# Tuning a nanobody against a Bacteroidota cupin protein

The target is a cupin domain-containing protein from Bacteroidota: MNRDQAVTPKNYLKAIRLINIEGDKCAFEIGKVPIRQHINANYFFAQTDVSSLERIPHPAPRRQYVITLKGKLRFTVSNGETFIIEPGIILIANDIAGEGHTWEVVDGDEWERIYIPLEDSVEDYFIADY

The starting nanobody, numbered sequentially rather than by an antibody scheme: QVQLVESGGGLVQAGGSLRLSCTASGRISGNYLMAWFRQAPGKEREFLATVAIDRPYTYYMDSVKGRFTISRDKGKNTVYLQMDSLKPEDTAVYYCTALFFDYPGAQYWGQGTQVTVSS

Backbone model:
């Protein structure tokens, strides 16, 4: 039975997760995270810098969620593949070793985002599309 | 506040070597990267190499790979750039930079050190 006259809330939000694979390489997975899932975090912080060193390949400094409030970014991983981050897509940084990733701002020069670090024992609840 | 102090620049003959160092001081905590950039007269500043202070990660620009080696002394918040087989094209002001992911949460630059390679 189809619901009429009401918008059905999504059960998931779109997410992309940066990961390490063999050979010290960085890759990514497309998927989602569930709504209404509580995640314990000790703190979060905002950042607007688009520093020259952050654009150089490097692994994530820690496991974290990255919530983009404004901006559109192209990320590039070890094999040259790319993906887009913009408001509405949760980035999960789990490539804490190896070659890391790069990114560039697409159209303009701004990226407003929130970082939510995850302690080692905290699950990111990411579900890969396959 | 954080200060970065470079040393080791100077005049050297083509084919020679120099070792640059850079020490970060001030109130610092957590993970950070240190890196070297350079700027030749009339050119844009270019990235050379970076290293993570707290874990095994380095990355080099292709143009210096094999000739330049970045290394660190974790206990002293110090990074080094060993430059071998120097060419006149390597003449530039070399800048140390650090990106602190935790505290103080920003990127800082040193004042730079001149490297001049004569033919």
């Amino acid at each position: 039975m189809n619901r009429d006259q009401a918008v059905t809330p999504k059960n998931y939000l779109k997410a992309i997760r940066l990961i390490n694979i063999e050979g010290d390489k960085c890759a990514f997975e497309i998927g989602k995270v569930p709504i209404r899932q509580h995640i314990n975090a000790n703190y979060f912080f905002a950042q607007t810098d688009v520093s020259s060193l952050e654009r150089i390949p490097h692994p994530a400094p820690r496991r974290q969620y990255v919530i983009t409030l404004k901006g559109k970014l192209r990320f590039t991983v070890s094999n040259g593949e790319t993906f887009i981050i913009e408001p509405g897509i949760i980035l999960i940084a789990n490539d804490i070793a190896g070659e890391g990733h790069t990114w560039e701002v697409v159209d303009g020069d701004e990226w407003e985002r929130i970082y939510i670090p995850l302690e080692d024992s905290v699950e990111d609840y990411f579900i890969a599309d396959y | 506040q954080v200060q970065l102090v470079e040393s080791g620049g100077g005049l050297v003959q083509a084919g020679g070597s120099l070792r640059l160092s850079c020490t970060a001081s001030g109130r610092i905590s957590g993970n950070y990267l240190m890196a070297w950039f350079r700027q030749a007269p009339g050119k844009e500043r270019e990235f050379l190499a970076t290293v993570a202070i707290d874990r095994p990660y380095t990355y080099y620009m292709d143009s210096v790979k094999g000739r330049f080696t970045i290394s660190r002394d974790k206990g002293k918040n110090t990074v080094y750039l060993q430059m071998d087989s120097l060419k006149p094209e390597d003449t530039a002001v070399y800048y140390c930079t650090a990106l602190f992911f935790d505290y103080p949460g920003a990127q800082y630059w040193g004042q730079g050190t001149q490297v001049t390679v004569s033919s």

All structures and outcomes here come from computation, and none has been measured in an experiment.

## The nonpolar contacts from target Leu53 to Pro61

Trial 1: what happens when the binder has glutamine in place of Leu33, serine in place of Tyr59, glutamate in place of Leu99 and isoleucine in place of Phe101?

Prediction: a large loss. In the starting binder, Leu33 in CDR1 and Leu99 in CDR3 rest against target Leu53, Tyr59 in CDR2 covers target Ile56 and Pro57, and Phe101 in CDR3 meets target His58 and Pro61. Polar replacements probably suit this largely nonpolar surface poorly, but the variant cannot be placed reliably, so its contacts are unknown.

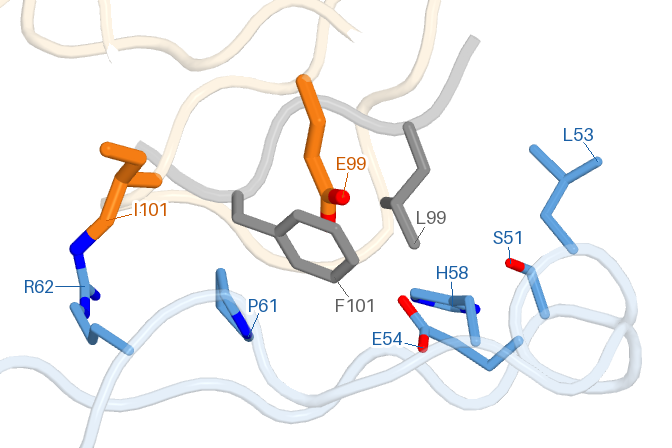
Isoleucine in place of Phe101 and glutamate in place of Leu99 near target Leu53, His58 and Pro61, with old side chains gray, new ones orange and target residues blue. The close-ups each come from a single predicted structure, whose polar contacts are dashed; the text goes by what most predictions agree on, which may be fewer bonds.

Trial 2: what about isoleucine in place of Ala35, arginine in place of Tyr57, aspartate in place of Tyr59 and phenylalanine in place of Leu99?

Prediction: the modelled interaction gets much weaker. Originally, the small Ala35 of CDR1 touches target Leu53, while the CDR2 tyrosines cover the target from Ile56 to Pro59. No dependable pose emerges. Crowding at target Leu53 and the exchange of rings for charges are both plausible causes.

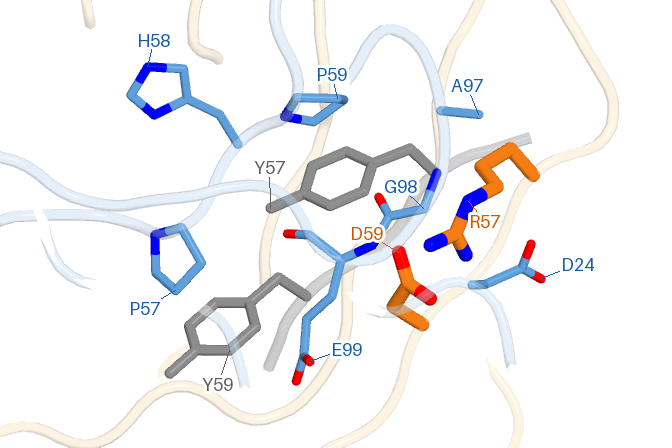
Arginine in place of Tyr57 and aspartate in place of Tyr59, near target Pro57, His58 and Pro59.

Trial 3: how does the binder fare with methionine in place of Leu33 and tryptophan in place of each of Tyr59, Leu99 and Phe101?

Prediction: the modelled interface deteriorates. Met33 only grazes target His58, Trp59 trades target Ile56 for Glu99, Trp99 trades target Glu54 for Ile56, and Trp101 retains only target Pro61. The binder shifts, and its Gln107 loses hydrogen bonds to target Ser51 and Ser52. Together, the larger rings may be too bulky for the original fit.

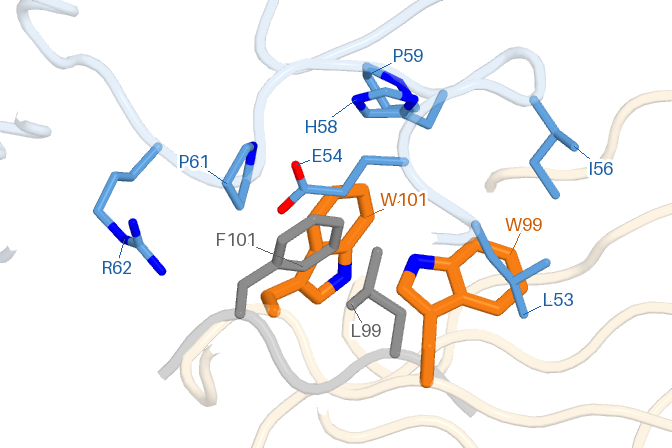
Tryptophan in place of Phe101 and Leu99, near target Leu53, Ile56 and Pro61.

Trial 4: what follows from arginine in place of Tyr57, tryptophan in place of Tyr59, asparagine in place of Leu99 and leucine in place of Phe101?

Prediction: a large loss, leaving the starting nanobody as the best design so far. The mutations remove binder rings that lay against target His58 and its neighbouring prolines, and make a partner of target Leu53 polar. Poorer packing is a reasonable guess, although the new pose is too uncertain to show it.

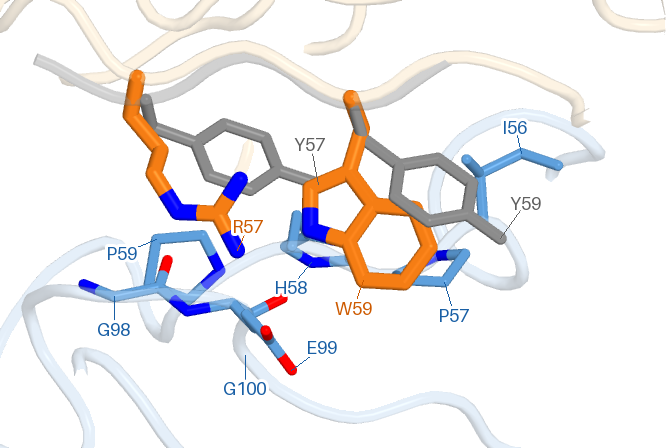
Arginine in place of Tyr57 and tryptophan in place of Tyr59, laid onto the earlier pose near target Ile56, Pro57 and Pro59.

## The CDR2 and CDR3 contacts and their neighbours

Trial 5: what is the effect of phenylalanine in place of Tyr57 and asparagine in place of Gly105?

Prediction: a gain, and both mutations are carried forward. Lacking the hydroxyl, Phe57 gives up a hydrogen bond to the backbone of target Pro57, but it still lies against target Pro57, His58 and Pro59 and adds target Glu99. In CDR3, Asn105 leans on target Phe45, replacing the glycine's backbone hydrogen bond to target Gln47. The extra packing seems to outweigh the lost bonds, though neither mutation can be credited alone.

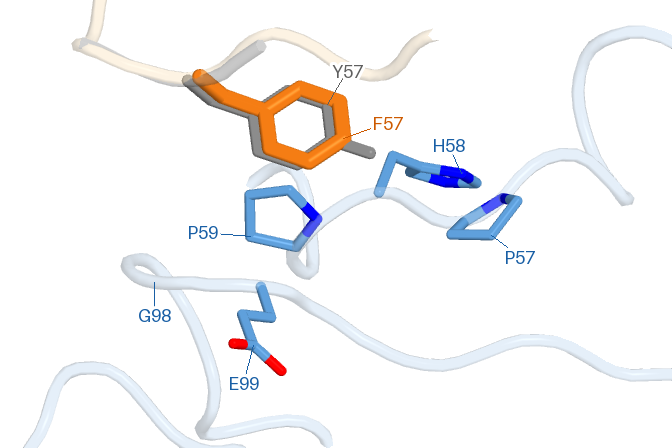
Phenylalanine in place of Tyr57, near target Pro57, His58, Pro59 and Glu99.

Trial 6: how does this design respond to phenylalanine in place of Arg55 and tryptophan in place of Leu99?

Prediction: the modelled interface deteriorates sharply. Arg55 in CDR2 hydrogen-bonds to the target backbone at Ala60, Pro61 and Ile96. Phenylalanine has no side-chain donor and simply rests on target Pro59. Trp99 keeps target Leu53 but loses target Glu54, and binder Ala35 and Tyr59 part from target Leu53 and Ile56, respectively. Lost bonds and disturbed packing probably both contribute.

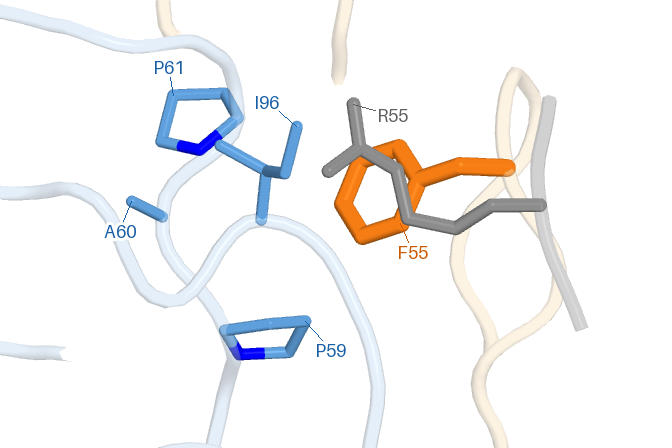
Phenylalanine in place of Arg55, near target Pro59, Ala60, Pro61 and Ile96.

Trial 7: what if the binder carries glutamate in place of Leu33 and isoleucine in place of Leu99?

Prediction: it is expected to bind far more weakly. Both leucines contact target Leu53 in the best design so far, whereas the variant has no trustworthy pose. Burying a charge at position 33 is likely to be costly, and isoleucine's different branching may also matter.

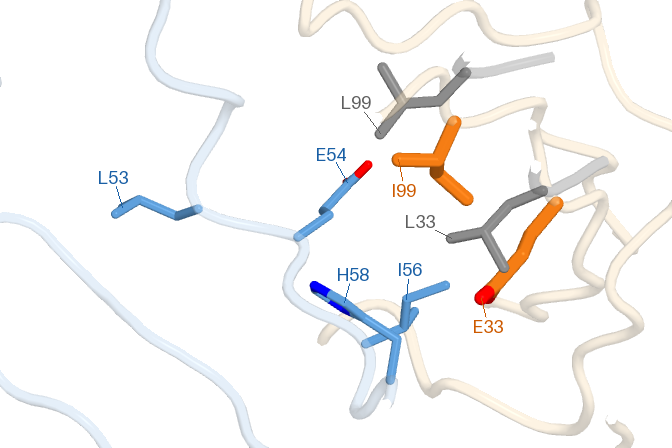
Glutamate in place of Leu33 and isoleucine in place of Leu99, near target Leu53, Glu54 and His58.

Trial 8: what comes of arginine in place of Met34 and lysine in place of Arg55?

Prediction: essentially no change, and neither mutation is kept. Position 34 in CDR1 has no lasting target contact either way. Lys55 preserves the hydrogen bonds to the backbone of target Ala60, Pro61 and Ile96, suggesting that another long, positive donor can do this job. The pose shifts, bringing binder Tyr32 against the target while binder Asn31, Leu33 and Ala35 lose contacts.

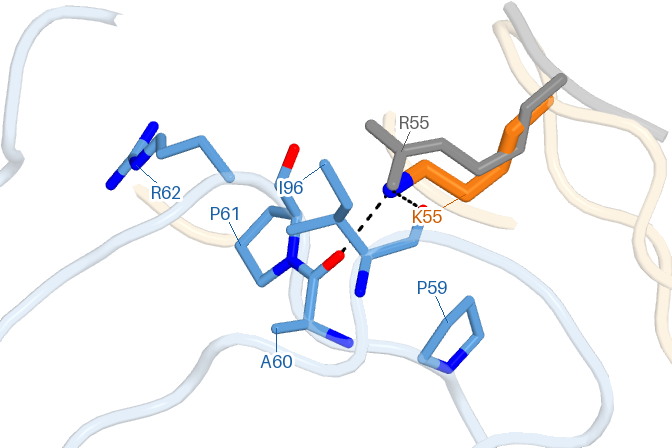
Lysine in place of Arg55, near target Ala60, Pro61 and Ile96.

Trial 9: what about isoleucine in place of Phe57 and serine in place of Asp102?

Prediction: the modelled interaction gets far weaker. The binder gives up both the ring that covered target Pro57 to Pro59 and the CDR3 carboxylate that formed a salt bridge with target Arg62. Either could matter, and the variant's placement is too doubtful to tell what the replacements touch.

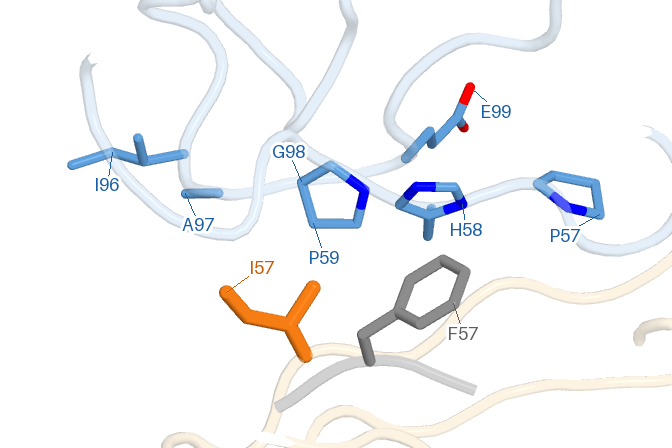
Isoleucine in place of Phe57, near target Pro57, His58 and Pro59.

Trial 10: what happens with tyrosine in place of Arg55, leucine in place of Phe57, tyrosine in place of Leu99 and glutamate in place of Gln107?

Prediction: a large loss. Tyr55 touches target Ala97 but makes none of the arginine's hydrogen bonds, Leu57 loses target Pro57 and His58, and Tyr99 trades target Glu54 for Ser51. In CDR3, where Gln107 lay against target Leu53, Glu107 hydrogen-bonds to target Ser52 but sits near target Asp49. Repulsion between those negative charges may add to the cost.

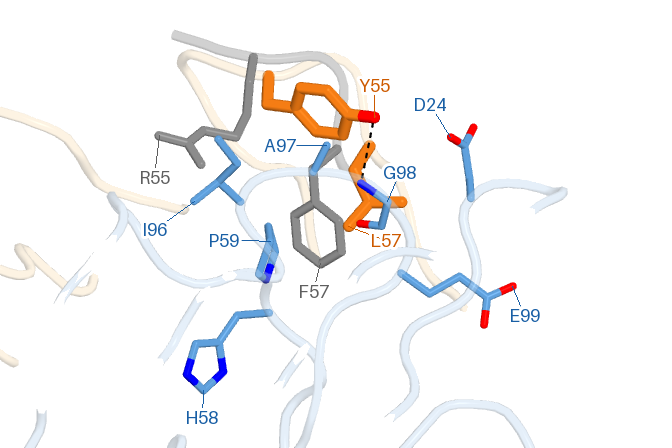
Tyrosine in place of Arg55 and leucine in place of Phe57, near target Pro59, Ala97 and Glu99.

Trial 11: how does leucine in place of both Arg55 and Phe57 fare?

Prediction: modelled binding is much weaker. The complex is too uncertain to read new contacts from. Still, a leucine side chain can neither bond to the target backbone as Arg55 does nor offer a flat face to the target's prolines as Phe57 does, so hydrophobicity alone appears insufficient in CDR2.

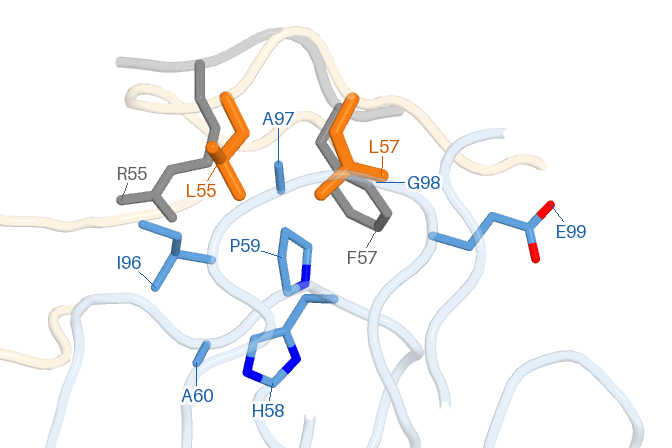
Leucine in place of Arg55 and Phe57, laid onto the earlier pose near target His58, Pro59 and Ile96.

## The rim of the interface and the core beside it

Trial 12: what is the effect of threonine in place of Asn31 and leucine in place of Thr97?

Prediction: a loss. Asn31 in CDR1 hydrogen-bonds to the backbone of target Pro61, while the shorter-reaching Thr31 finds no stable partner. Position 97 in CDR3 goes from brushing target Leu53 to brushing target Ser52. The binder shifts, gaining contacts through Tyr32 but losing packing at Leu33, Ala35 and Tyr59, so the cost may extend beyond the mutated sites.

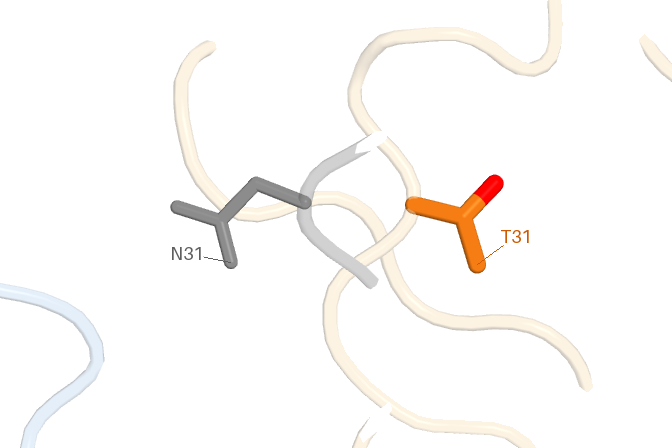
Threonine in place of Asn31, with the old binder laid onto the new pose and no target residue near enough to draw.

Trial 13: what follows from phenylalanine in place of Arg55 and lysine in place of Asp102?

Prediction: the variant is expected to bind more weakly. Phe55 again exchanges hydrogen bonds to the target backbone for contact with target Pro59. The positive Lys102 cannot replace the salt bridge to target Arg62 and has no steady partner. Binder Tyr103 newly meets target Tyr43 and Phe45, and binder Asn105 moves from target Phe45 to Gln47, apparently without making up the difference.

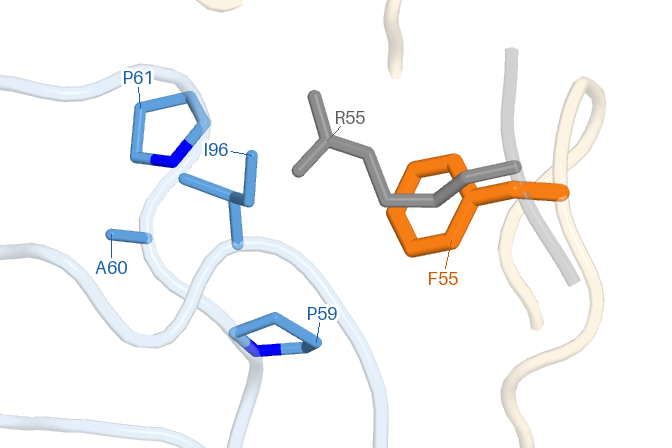
Phenylalanine in place of Arg55, beside target Pro59, Ala60, Pro61 and Ile96.

Trial 14: what about phenylalanine in place of Asn31, glutamate in place of both Thr97 and Leu99, and isoleucine in place of Phe101?

Prediction: the modelled interface deteriorates. Phe31 loses the hydrogen bond to target Pro61, and Glu97 only skims target Ser52. Glu99 keeps target Leu53 and bonds to target Ser52, while Ile101 touches target Pro61 and Arg62 but loses His58 and the backbone bond. Binder Leu33, Ala35 and Tyr59 also lose packing. Trial 1 shares the mutations at 99 and 101 and fares worse, hinting that its other mutations matter, though the parent designs differ.

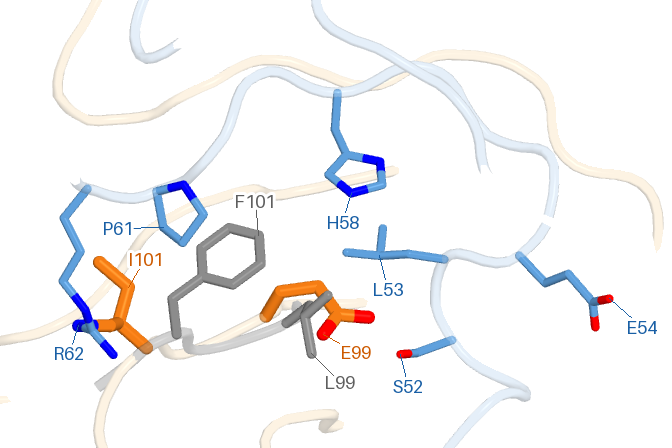
Isoleucine in place of Phe101 and glutamate in place of Leu99, near target Ser52, Leu53, Pro61 and Arg62.

Trial 15: what comes of methionine in place of both Leu33 and Ile53, glycine in place of Pro104 and lysine in place of Ala106?

Prediction: the modelled interaction gets stronger, and all four mutations are kept. Met33 retains the leucine's contacts with target Leu53 and His58. Binder positions 53 in CDR2 and 106 in CDR3 have no steady target contact before or after, while Gly104 now lightly touches target Phe45 and Gln47. Binder Asn105 gains packing and a hydrogen bond with target Gln47, and binder Gln107 gains contact with target Ser51. Glycine's flexibility may let CDR3 settle closer, but no mutation is tested alone.

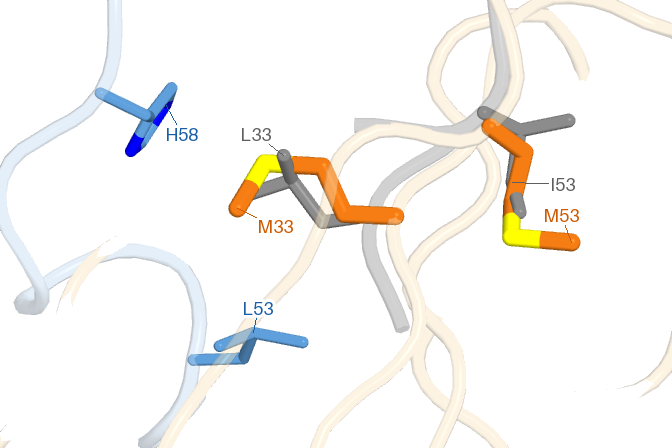
Methionine in place of binder Leu33 and Ile53, shown with target Leu53 and His58.

## The whole interface

The best design overall comes from trial 15 and is predicted to bind far more tightly than the start. It carries Met33, Met53, Phe57, Gly104, Asn105 and Lys106.

Its sequence: QVQLVESGGGLVQAGGSLRLSCTASGRISGNYMMAWFRQAPGKEREFLATVAMDRPFTYYMDSVKGRFTISRDKGKNTVYLQMDSLKPEDTAVYYCTALFFDYGNKQYWGQGTQVTVSS

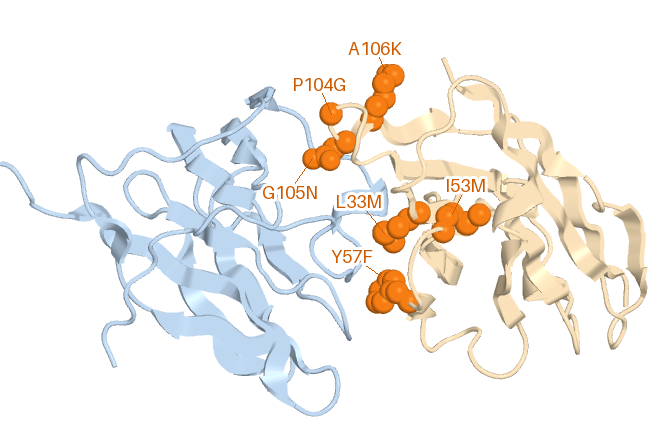
The final complex, with the target pale blue, the binder pale orange and side chains that differ from the start as orange spheres.

The predictions favor modestly sized nonpolar side chains around target Leu53: methionine or leucine at binder position 33, alanine at 35 and leucine at 99. Along target Ile56 to Pro61 they favor aromatic rings, supplied by binder Phe57, Tyr59 and Phe101, with framework Phe47 alongside.

Around that core, the favored binder has a long, positive donor at 55, arginine or perhaps lysine, for the target backbone. Its Asn31 bonds to target Pro61, its Asp102 pairs with target Arg62, and its Gln107 bonds to target Ser51 and Ser52. Binder Gly104 and Asn105 appear to suit target Phe45 and Gln47.

Because the mutations come in groups, the cautions are inferences. The predictions favor avoiding charges or bulky rings beside target Leu53, nonaromatic residues at binder position 57, hydrophobic or aromatic residues at 55, removal of the acid at 102, and negative charge near target Asp49.